# Antibody Fv against an archaeal MaoC-like domain-containing protein: a review of substitutions

The target was a MaoC-like domain-containing protein from Archaea.

Target sequence: MRYEDFKIGYKGEFSMTITEEKNKQFGDLVGDHNPVHFDEKRMKKSIFGRRATNGFLTESIIGSTLVKMFTSEDSIVIALKKEIKLMAPVFIGDTITATVTVKGTYPEKQRLLCDAIVKKQDAAEVVKAEFLVKILEV

Starting antibody Fv, heavy chain (H:) and light chain (L:), each numbered sequentially: VH: EVQLVESGGGLVQPGGSLRLSCAASGFTISDRWMHWVRQAPGKGLEWVAAIFADDGDTYYADSVKGRFTISADTSKNTAYLQMNSLRAEDTAVYYCSRTAEGQRLDVWGQGTLVTVSS VL: DIQMTQSPSSLSASVGDRVTITCRASQDIIFFLAWYQQKPGKAPKLLIYSASTLQSGVPSRFSGSRSGTDFTLTISSLQPEDFATYYCQQGWSFRLTFGQGTKVEIK

Predicted complex (target, then binder):
Amino acid sequence: MRYEDFKIGYKGEFSMTITEEKNKQFGDLVGDHNPVHFDEKRMKKSIFGRRATNGFLTESIIGSTLVKMFTSEDSIVIALKKEIKLMAPVFIGDTITATVTVKGTYPEKQRLLCDAIVKKQDAAEVVKAEFLVKILEV
Amino acid sequence: EVQLVESGGGLVQPGGSLRLSCAASGFTISDRWMHWVRQAPGKGLEWVAAIFADDGDTYYADSVKGRFTISADTSKNTAYLQMNSLRAEDTAVYYCSRTAEGQRLDVWGQGTLVTVSS
Amino acid sequence: DIQMTQSPSSLSASVGDRVTITCRASQDIIFFLAWYQQKPGKAPKLLIYSASTLQSGVPSRFSGSRSGTDFTLTISSLQPEDFATYYCQQGWSFRLTFGQGTKVEIK
């Protein structure tokens, strides 16, 4: 697909289940070992009641969705700007699904404005985001 | 089946004492916050007290502090509310509840009525 | 303590109406807010927690949202069994507090 094929309303999605292993791997990768994400005993007494997963991990699947929607033999997607709002907690064992929708086009510079929503398996909204992306044609 | 059953309510004179029990089944209270919430006739919900059953850490509403004592016996899987120096304004249905993730009260008992009257 | 100001105190509506109840926290509570339904003579029933998460077994016509310290419970299409009093509850503190309640009456 090429830039002209990406119309307003074009939509994609990507799902991921947050496992123990993913929680550990993300923390190790980025050096974030905050007890909020790792100390179950402390978090059981806390107002959370259990460990919360890292919000950066949760939002990351929007990137996976953008690649699935826009990257092909003919095109590469590059994120230029993002605005992220973390709406609710995600816990180990939750399945999260990002849905990205094209809501605006800027043909002069081959950019797209996209809305993103991440939801849990029970439809609770956990991330709302807006992305400005560029399509590089190859 | 997860249940909470309150007992020990009744009629008592001002200045008297009562002990409420909250028996839990279908889960263990040992790693939970347990709460008492009361509702005066025709009124809204009022939080009363909380305990973390594992270590006995507690919180109380200002209206009951010094008069009421929340406790837990993990071997009996039961929480208690000892109510001393009772006043007419303590007249209410007393509910027991447990905390789940996010400080939600996901399981409630049926309530037990306490009437403080001469 | 954190005060929860709930409005309206009562409302009347018809079956099929969209009903909105609001709750304002006296300070930032992030998403630590739950909504409960209570029918006469019954214990409260949890509907929504963490501001927007639907409790298991609760119909999808119920939803919750947050804007800063303002929280909204919406019933998208009111049903006869939704006649009840609704309470919000903050959980940012272990000293829980409830809103004063909203009585929903079916016309």
């Amino acid at each position: 697909m090429r830039y002209e094929d990406f119309k307003i309303g074009y939509k994609g999605e990507f799902s991921m289940t947050i496992t123990e292993e993913k929680n550990k791997q993300f923390g190790d990768l980025v050096g974030d070992h905050n007890p909020v994400h790792f100390d179950e005993k402390r978090m059981k007494k806390s107002i959370f009641g259990r460990r919360a997963t890292n919000g950066f991990l949760t939002e990351s699947i929007i990137g996976s969705t953008l690649v699935k929607m826009f990257t092909s033999e003919d095109s590469i997607v590059i994120a230029l700007k993002k605005e992220i709002k973390l709406m609710a907690p995600v816990f180990i064992g939750d399945t999260i699904t990002a849905t990205v929708t094209v809501k605006g086009t800027y043909p002069e510079k081959q950019r797209l404005l996209c809305d993103a929503i991440v939801k849990k398996q029970d439809a609770a909204e956990v991330v709302k985001a807006e992305f400005l992306v560029k399509i590089l044609e190859v | 089946e997860v249940q909470l059953v309150e007992s020990g309510g009744g009629l008592v004179q001002p200045g008297g004492s009562l002990r409420l029990s909250c028996a839990a089944s279908g889960f263990t209270i040992s790693d939970r916050w347990m709460h008492w919430v009361r509702q005066a006739p025709g009124k809204g919900l009022e939080w009363v007290a909380a305990i973390f059953a594992d270590d006995g850490d507690t919180y109380y509403a200002d209206s009951v502090k010094g008069r009421f004592t929340i406790s837990a016996d993990t071997s009996k899987n039961t929480a208690y509310l000892q109510m001393n120096s009772l006043r007419a304004e303590d007249t209410a249905v007393y509910y027991c509840s447990r905390t789940a993730e996010g400080q939600r009260l996901d399981v409630w008992g049926q309530g037990t009525l306490v009437t403080v009257s001469s | 303590d954190i005060q929860m100001t709930q409005s309206p105190s009562s409302l009347s509506a018809s079956v099929g109406d969209r009903v909105t109840i609001t709750c304002r926290a006296s300070q930032d509570i992030i998403f630590f807010l739950a909504w409960y339904q209570q029918k006469p003579g019954k214990a409260p029933k949890l509907l929504i927690y963490s501001a927007s998460t639907l409790q298991s077994g609760v119909p999808s016509r119920f939803s919750g949202s947050r804007s800063g310290t303002d929280f909204t419970l919406t019933i998208s299409s009111l049903q006869p069994e939704d006649f009840a009093t609704y309470y919000c509850q903050q959980g940012w503190s272990f000293r829980l507090t409830f809103g004063q309640g909203t009585k929903v009456e079916i016309k």

The structures and binding effects described here were all computed; none was measured in a laboratory.

## Serine for H:Gly102, phenylalanine for L:Leu54, serine for L:Gly91

This design placed serine in place of H:Gly102 in CDR-H3, phenylalanine in place of L:Leu54 in CDR-L2, and serine in place of L:Gly91 in CDR-L3. H:Gly102 had paired backbone to backbone with target Phe48. L:Leu54 had only grazed target Asp122, and L:Gly91 had made marginal contact with target Ile47.

The binder with these three substitutions was predicted to be a comparable hit to the parent sequence, which stayed unchanged. H:Ser102 kept the backbone pairing, and the two light-chain residues remained marginal. Elsewhere, H:Phe52 gained packing on target Lys44, H:Glu101 gained packing on target Phe91, and the side chain of H:Gln103 reached the backbone of target Ser46. The likely reason for so little change was that none of the three new side chains added a substantial contact of its own.

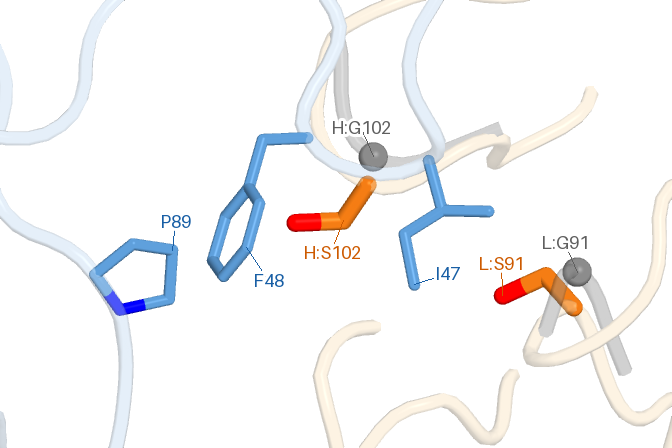
Close-up of serine in place of H:Gly102 and of L:Gly91, with old side chains gray, new ones orange, and target Ile47, Phe48 and Pro89 blue. Only one of the repeated predictions is pictured each time, with dashes for its possible hydrogen bonds; the text counts only contacts that most of the models share.

## Serine for L:Thr53

Serine was put in place of L:Thr53, a CDR-L2 residue that had sat lightly against target Lys120, Asp122 and Ala124.

In summary, serine in place of L:Thr53 was a predicted improvement, and it was carried forward. The modelled serine formed a hydrogen bond to target Lys120. Serine keeps threonine's hydroxyl but lacks its methyl group, so a smaller side chain may have suited this spot better.

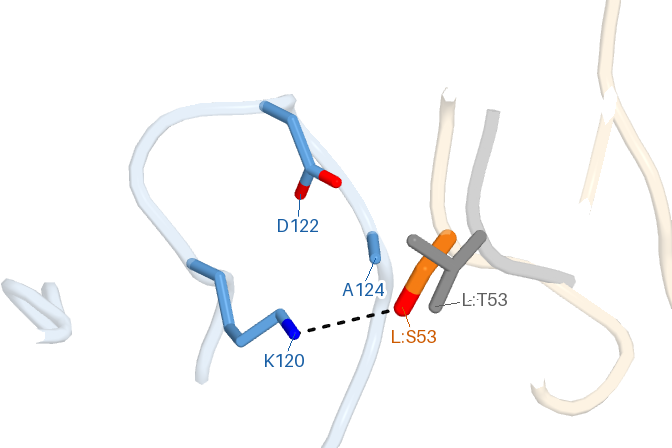
Close-up of serine in place of L:Thr53, near target Lys120, Asp122 and Ala124.

## Serine for H:Asp31, alanine for H:Asp55, proline for L:Ser50

Three substitutions came together: serine in place of H:Asp31 in CDR-H1, alanine in place of H:Asp55 in CDR-H2, and proline in place of L:Ser50 in CDR-L2. H:Asp31 had formed a salt bridge with target Lys44, and H:Asp55 one with target Lys45. L:Ser50 had packed against target Pro89.

The predicted binding verdict for this trio was much worsened, so the parent sequence was kept. The model could not place the design on the target with confidence, leaving no reliable new contacts to describe. Two negative charges facing lysines had been removed, which probably contributed, but the design could not show how much each substitution mattered.

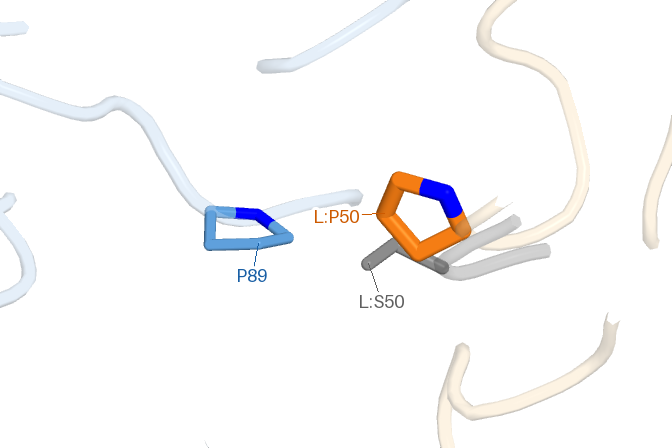
Close-up of proline in place of L:Ser50, beside target Pro89.

## Valine for H:Gly102, asparagine for H:Gln103, tyrosine for L:Phe94

This design put valine in place of H:Gly102 and asparagine in place of H:Gln103, neighbours in CDR-H3, and tyrosine in place of L:Phe94 in CDR-L3. H:Gly102 had paired through its backbone with target Phe48, H:Gln103 had packed on target Ile47, and L:Phe94 had lain against target Ser46 and Ile47.

The binder with these substitutions was predicted to be a stronger hit than the parent sequence, and all three were carried forward. The backbone of H:Val102 now paired with both target Ile47 and Phe48. H:Asn103 added a backbone pairing with target Ile47 and still packed there. L:Tyr94 kept its predecessor's packing, while its side chain bonded to the backbone of target Lys45. Some CDR-L2 contacts disappeared: L:Ser50 with target Pro89, L:Ser53 with Lys120, and the backbone of L:Leu54 with Asp122. The gains around Ile47 may have outweighed those losses, though the three substitutions could not be separated.

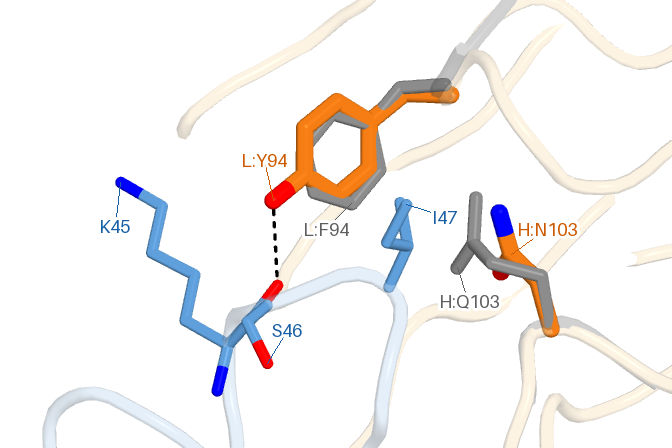
Close-up of tyrosine in place of L:Phe94 and asparagine in place of H:Gln103, around target Lys45, Ser46 and Ile47.

## Tryptophan for H:Phe52

Tryptophan was tried in place of H:Phe52 in CDR-H2, where the phenylalanine had packed on target Lys44 and Lys45.

In summary, tryptophan in place of H:Phe52 was a predicted neutral change, and phenylalanine was retained. The new residue packed on the same two lysines. Both side chains are large and aromatic, which probably explains why one could stand in for the other.

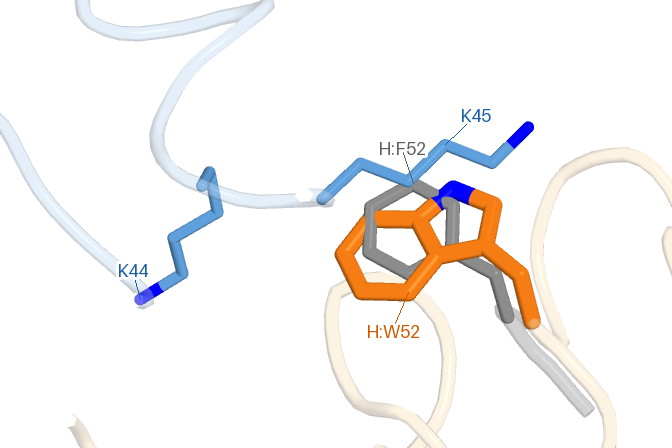
Close-up of tryptophan in place of H:Phe52, against target Lys44 and Lys45.

## Glutamic acid for H:Asp31

Glutamic acid was tried in place of H:Asp31 in CDR-H1. The aspartic acid had packed on target Lys44 and formed a salt bridge with it.

The predicted binding verdict was steady, and the parent sequence kept its aspartic acid. H:Glu31 preserved both the packing and the salt bridge, although H:Phe52 no longer packed on target Lys44. The two acids carry the same charge, so a similar result was chemically reasonable.

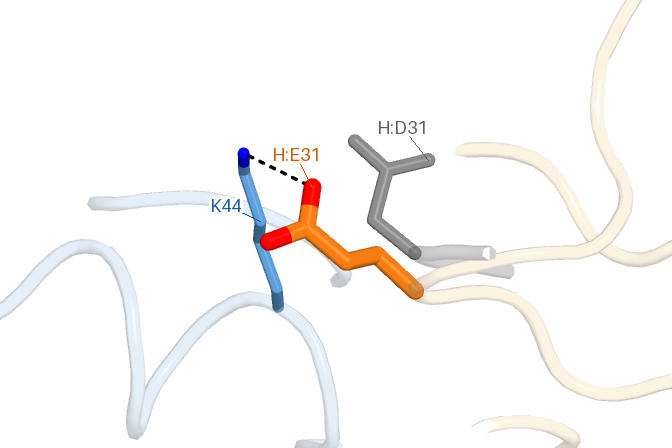
Close-up of glutamic acid in place of H:Asp31, facing target Lys44.

## Aspartic acid for H:Trp33, leucine for H:Val102, aspartic acid for L:Phe32

Aspartic acid replaced H:Trp33 in CDR-H1, leucine replaced H:Val102 in CDR-H3, and aspartic acid replaced L:Phe32 in CDR-L1. H:Trp33 had packed on target Lys45 while its side chain bonded to that residue's backbone. H:Val102 had paired through its backbone with target Ile47 and Phe48, and L:Phe32 had packed on the same two residues.

The binder with these substitutions was predicted to be a far weaker hit than the parent sequence, and none was kept. No trustworthy placement on the target emerged, so the new contacts were unknown. Two large aromatic side chains had given way to small charged ones, a probable cost on a surface that includes Ile47 and Phe48. The part played by leucine remained unclear.

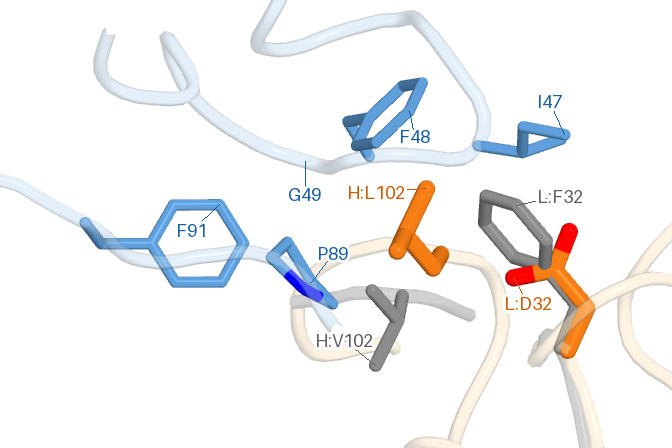
Close-up of leucine in place of H:Val102 and aspartic acid in place of L:Phe32, laid onto the earlier design's pose near target Ile47, Phe48, Gly49, Pro89 and Phe91.

## Glutamine for H:Asp31

Glutamine was tried in place of H:Asp31, which still packed on target Lys44 and formed a salt bridge with it in the parent sequence.

In summary, glutamine in place of H:Asp31 was a predicted neutral change, and it was not adopted. H:Gln31 still packed on target Lys44, but the salt bridge was gone, as was the packing of H:Phe52 on that lysine. Glutamine is polar but uncharged, so the negative charge at this position appeared not to be essential.

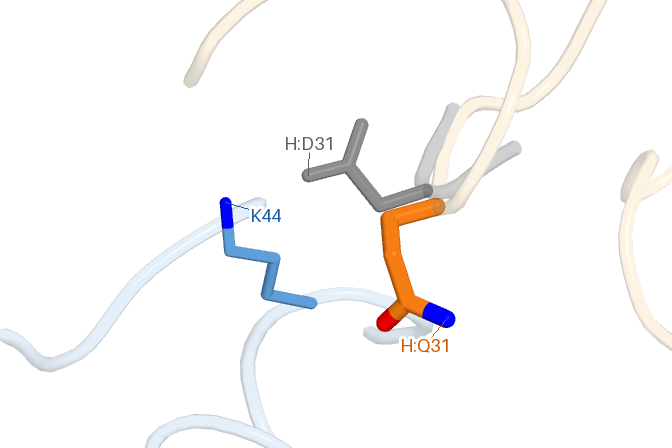
Close-up of glutamine in place of H:Asp31, beside target Lys44.

## Tyrosine for H:Phe52

Tyrosine was placed at H:Phe52, whose side chain had packed on target Lys44 and Lys45.

The predicted binding verdict was steady, and phenylalanine stayed in the parent sequence. H:Tyr52 packed on target Lys45 but no longer on Lys44. It kept an aromatic ring against Lys45, which may have been enough to hold the prediction level.

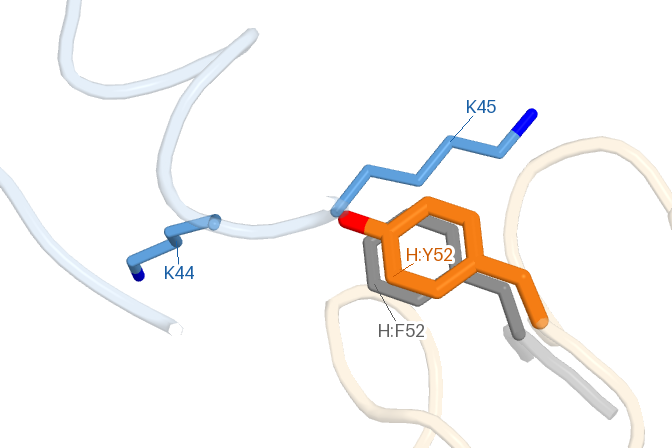
Close-up of tyrosine in place of H:Phe52, near target Lys44 and Lys45.

## Isoleucine for H:Asp55

This design made one substitution, isoleucine in place of H:Asp55 in CDR-H2. The aspartic acid had formed a salt bridge with target Lys45.

The binder with isoleucine at this position was predicted to be a far weaker hit than the parent sequence, which was left as it was. The model gave no dependable placement, so no new contact could be read. Isoleucine cannot offer a negative charge to the lysine, and that loss was the likeliest reason.

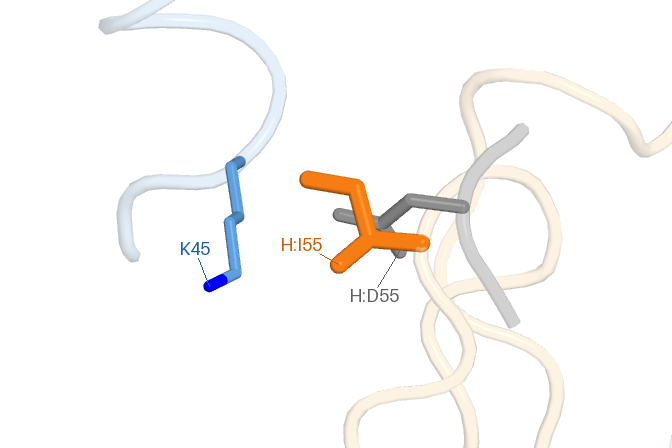
Close-up of isoleucine in place of H:Asp55, beside target Lys45.

## Asparagine for L:Ser52

Asparagine was tried in place of L:Ser52, a CDR-L2 residue that had made only slight contact with target Ala124 and Glu125.

In summary, asparagine in place of L:Ser52 was a predicted neutral change, and serine was retained. The side chain of L:Asn52 bonded to the backbone of target Glu125. L:Ser53 regained its hydrogen bond to target Lys120, and the backbone of L:Leu54 again bonded to Asp122. The contacts did not explain why these gains brought no predicted benefit.

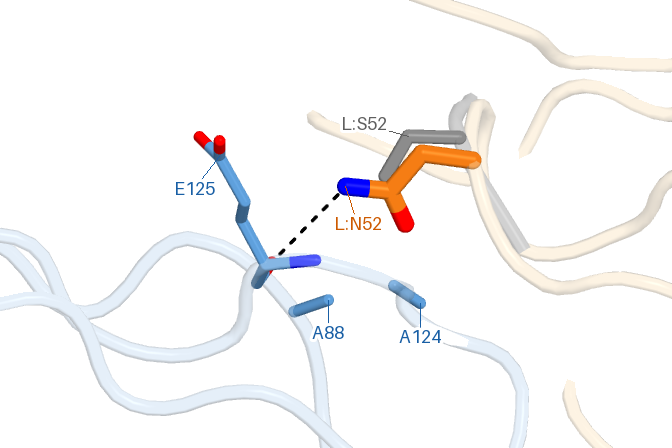
Close-up of asparagine in place of L:Ser52, near target Ala88, Ala124 and Glu125.

## Glycine for L:Ser53

Glycine was put in place of L:Ser53, which had sat lightly against target Lys120, Asp122 and Ala124 in the parent sequence.

The predicted binding verdict was improved, and glycine was carried forward. L:Gly53 itself made only slight contact with target Asp122 and Ala124. Around it, H:Val102 gained packing on target Pro89, the side chain of L:Tyr49 bonded to Asp122, and that of L:Ser52 bonded to the backbone of Glu125. Removing the side chain may have relieved crowding and let neighbouring residues settle closer.

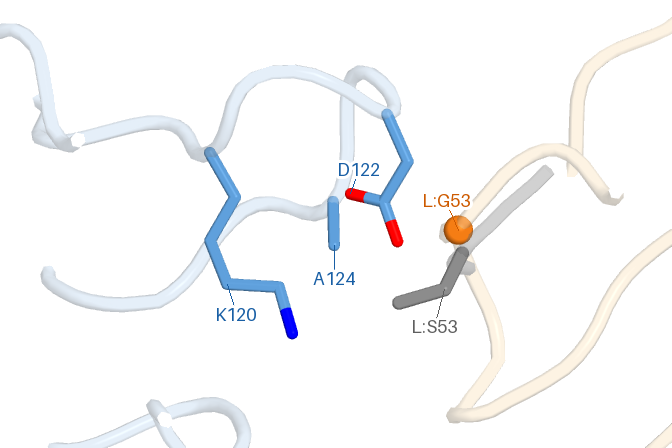
Close-up of glycine in place of L:Ser53, near target Lys120, Asp122 and Ala124.

## Leucine for H:Asn103, histidine for L:Gly53, methionine for L:Trp92

Leucine replaced H:Asn103 in CDR-H3, histidine replaced L:Gly53 in CDR-L2, and methionine replaced L:Trp92 in CDR-L3. H:Asn103 had paired through its backbone with target Ile47 and packed on it. L:Gly53 had lightly touched target Asp122 and Ala124, and L:Trp92 had packed on Ile47.

The binder with these substitutions was predicted to be a far weaker hit than the parent sequence, and all three were dropped. Its placement on the target was too uncertain to reveal new contacts. The bulk of histidine where glycine had been, or the loss of the tryptophan ring, may have contributed, but the design could not tell them apart.

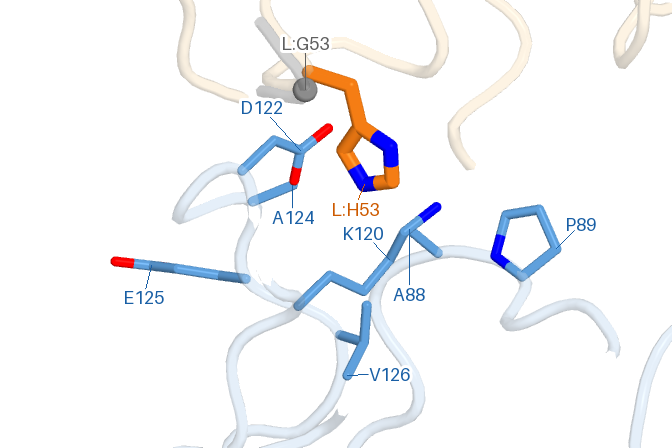
Close-up of histidine in place of L:Gly53, near target Ala88, Pro89, Lys120, Asp122, Ala124, Glu125 and Val126.

## Phenylalanine for L:Tyr49, threonine for L:Ser52, isoleucine for L:Tyr94

Phenylalanine replaced L:Tyr49 in the framework, threonine replaced L:Ser52 in CDR-L2, and isoleucine replaced L:Tyr94 in CDR-L3. The side chain of L:Tyr49 had bonded to target Asp122, and that of L:Ser52 to the backbone of Glu125. L:Tyr94 had packed on target Ser46 and Ile47 and bonded through its side chain to the backbone of Lys45.

In summary, this trio was a predicted improvement, and all three substitutions were carried forward. L:Phe49 packed on target Asp122 without the hydrogen bond. L:Thr52 kept its bond to the backbone of Glu125 and added packing there. L:Ile94 packed on Ile47 alone. Threonine's extra methyl group may have helped, but the benefit could not be assigned to any one substitution.

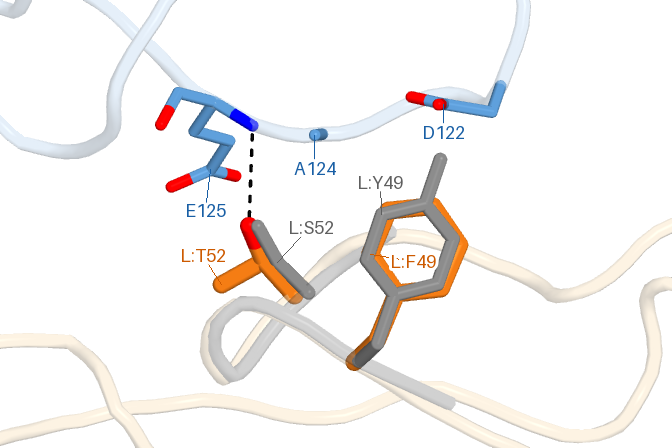
Close-up of threonine in place of L:Ser52 and phenylalanine in place of L:Tyr49, near target Asp122, Ala124 and Glu125.

## The final sequence

That last design was the best overall, predicted to be far stronger than the starting one. It differed by H:Val102, H:Asn103, L:Phe49, L:Thr52, L:Gly53 and L:Ile94.

Final antibody Fv: VH: EVQLVESGGGLVQPGGSLRLSCAASGFTISDRWMHWVRQAPGKGLEWVAAIFADDGDTYYADSVKGRFTISADTSKNTAYLQMNSLRAEDTAVYYCSRTAEVNRLDVWGQGTLVTVSS VL: DIQMTQSPSSLSASVGDRVTITCRASQDIIFFLAWYQQKPGKAPKLLIFSATGLQSGVPSRFSGSRSGTDFTLTISSLQPEDFATYYCQQGWSIRLTFGQGTKVEIK

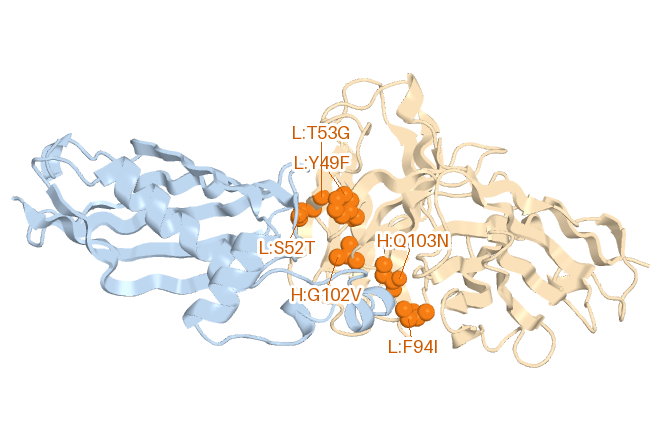
The whole final complex, with the target pale blue, the binder pale orange, and side chains that differ from the start shown as orange spheres.

## What this target wanted from a binder

The predictions favored an acid at H:55, opposite target Lys45: isoleucine there was heavily penalized on its own, and alanine appeared in a failed group. H:Asp57 also formed a salt bridge with Lys45 but was never varied. H:31 was more forgiving, accepting aspartic acid, glutamic acid or glutamine beside Lys44; serine was seen only in a failed group. H:52 called for an aromatic ring, with phenylalanine, tryptophan and tyrosine predicted to be about equal.

Around target Ile47 and Phe48, the safest course was to keep H:Trp33, L:Phe32 and L:Trp92, since their replacements appeared only in failed groups. The backbone pairing of H:102 and H:103 was worth preserving. Valine and asparagine there belonged to a favored group, while leucine at either position was seen only in failed ones. L:94 accepted phenylalanine, tyrosine or isoleucine, all of which packed on Ile47.

Near target Asp122 to Glu125, L:53 favored small size, improving from threonine to serine to glycine, and histidine was best avoided with some doubt. Threonine at L:52 and phenylalanine at L:49 were favored only as part of a group, so their separate value remained open.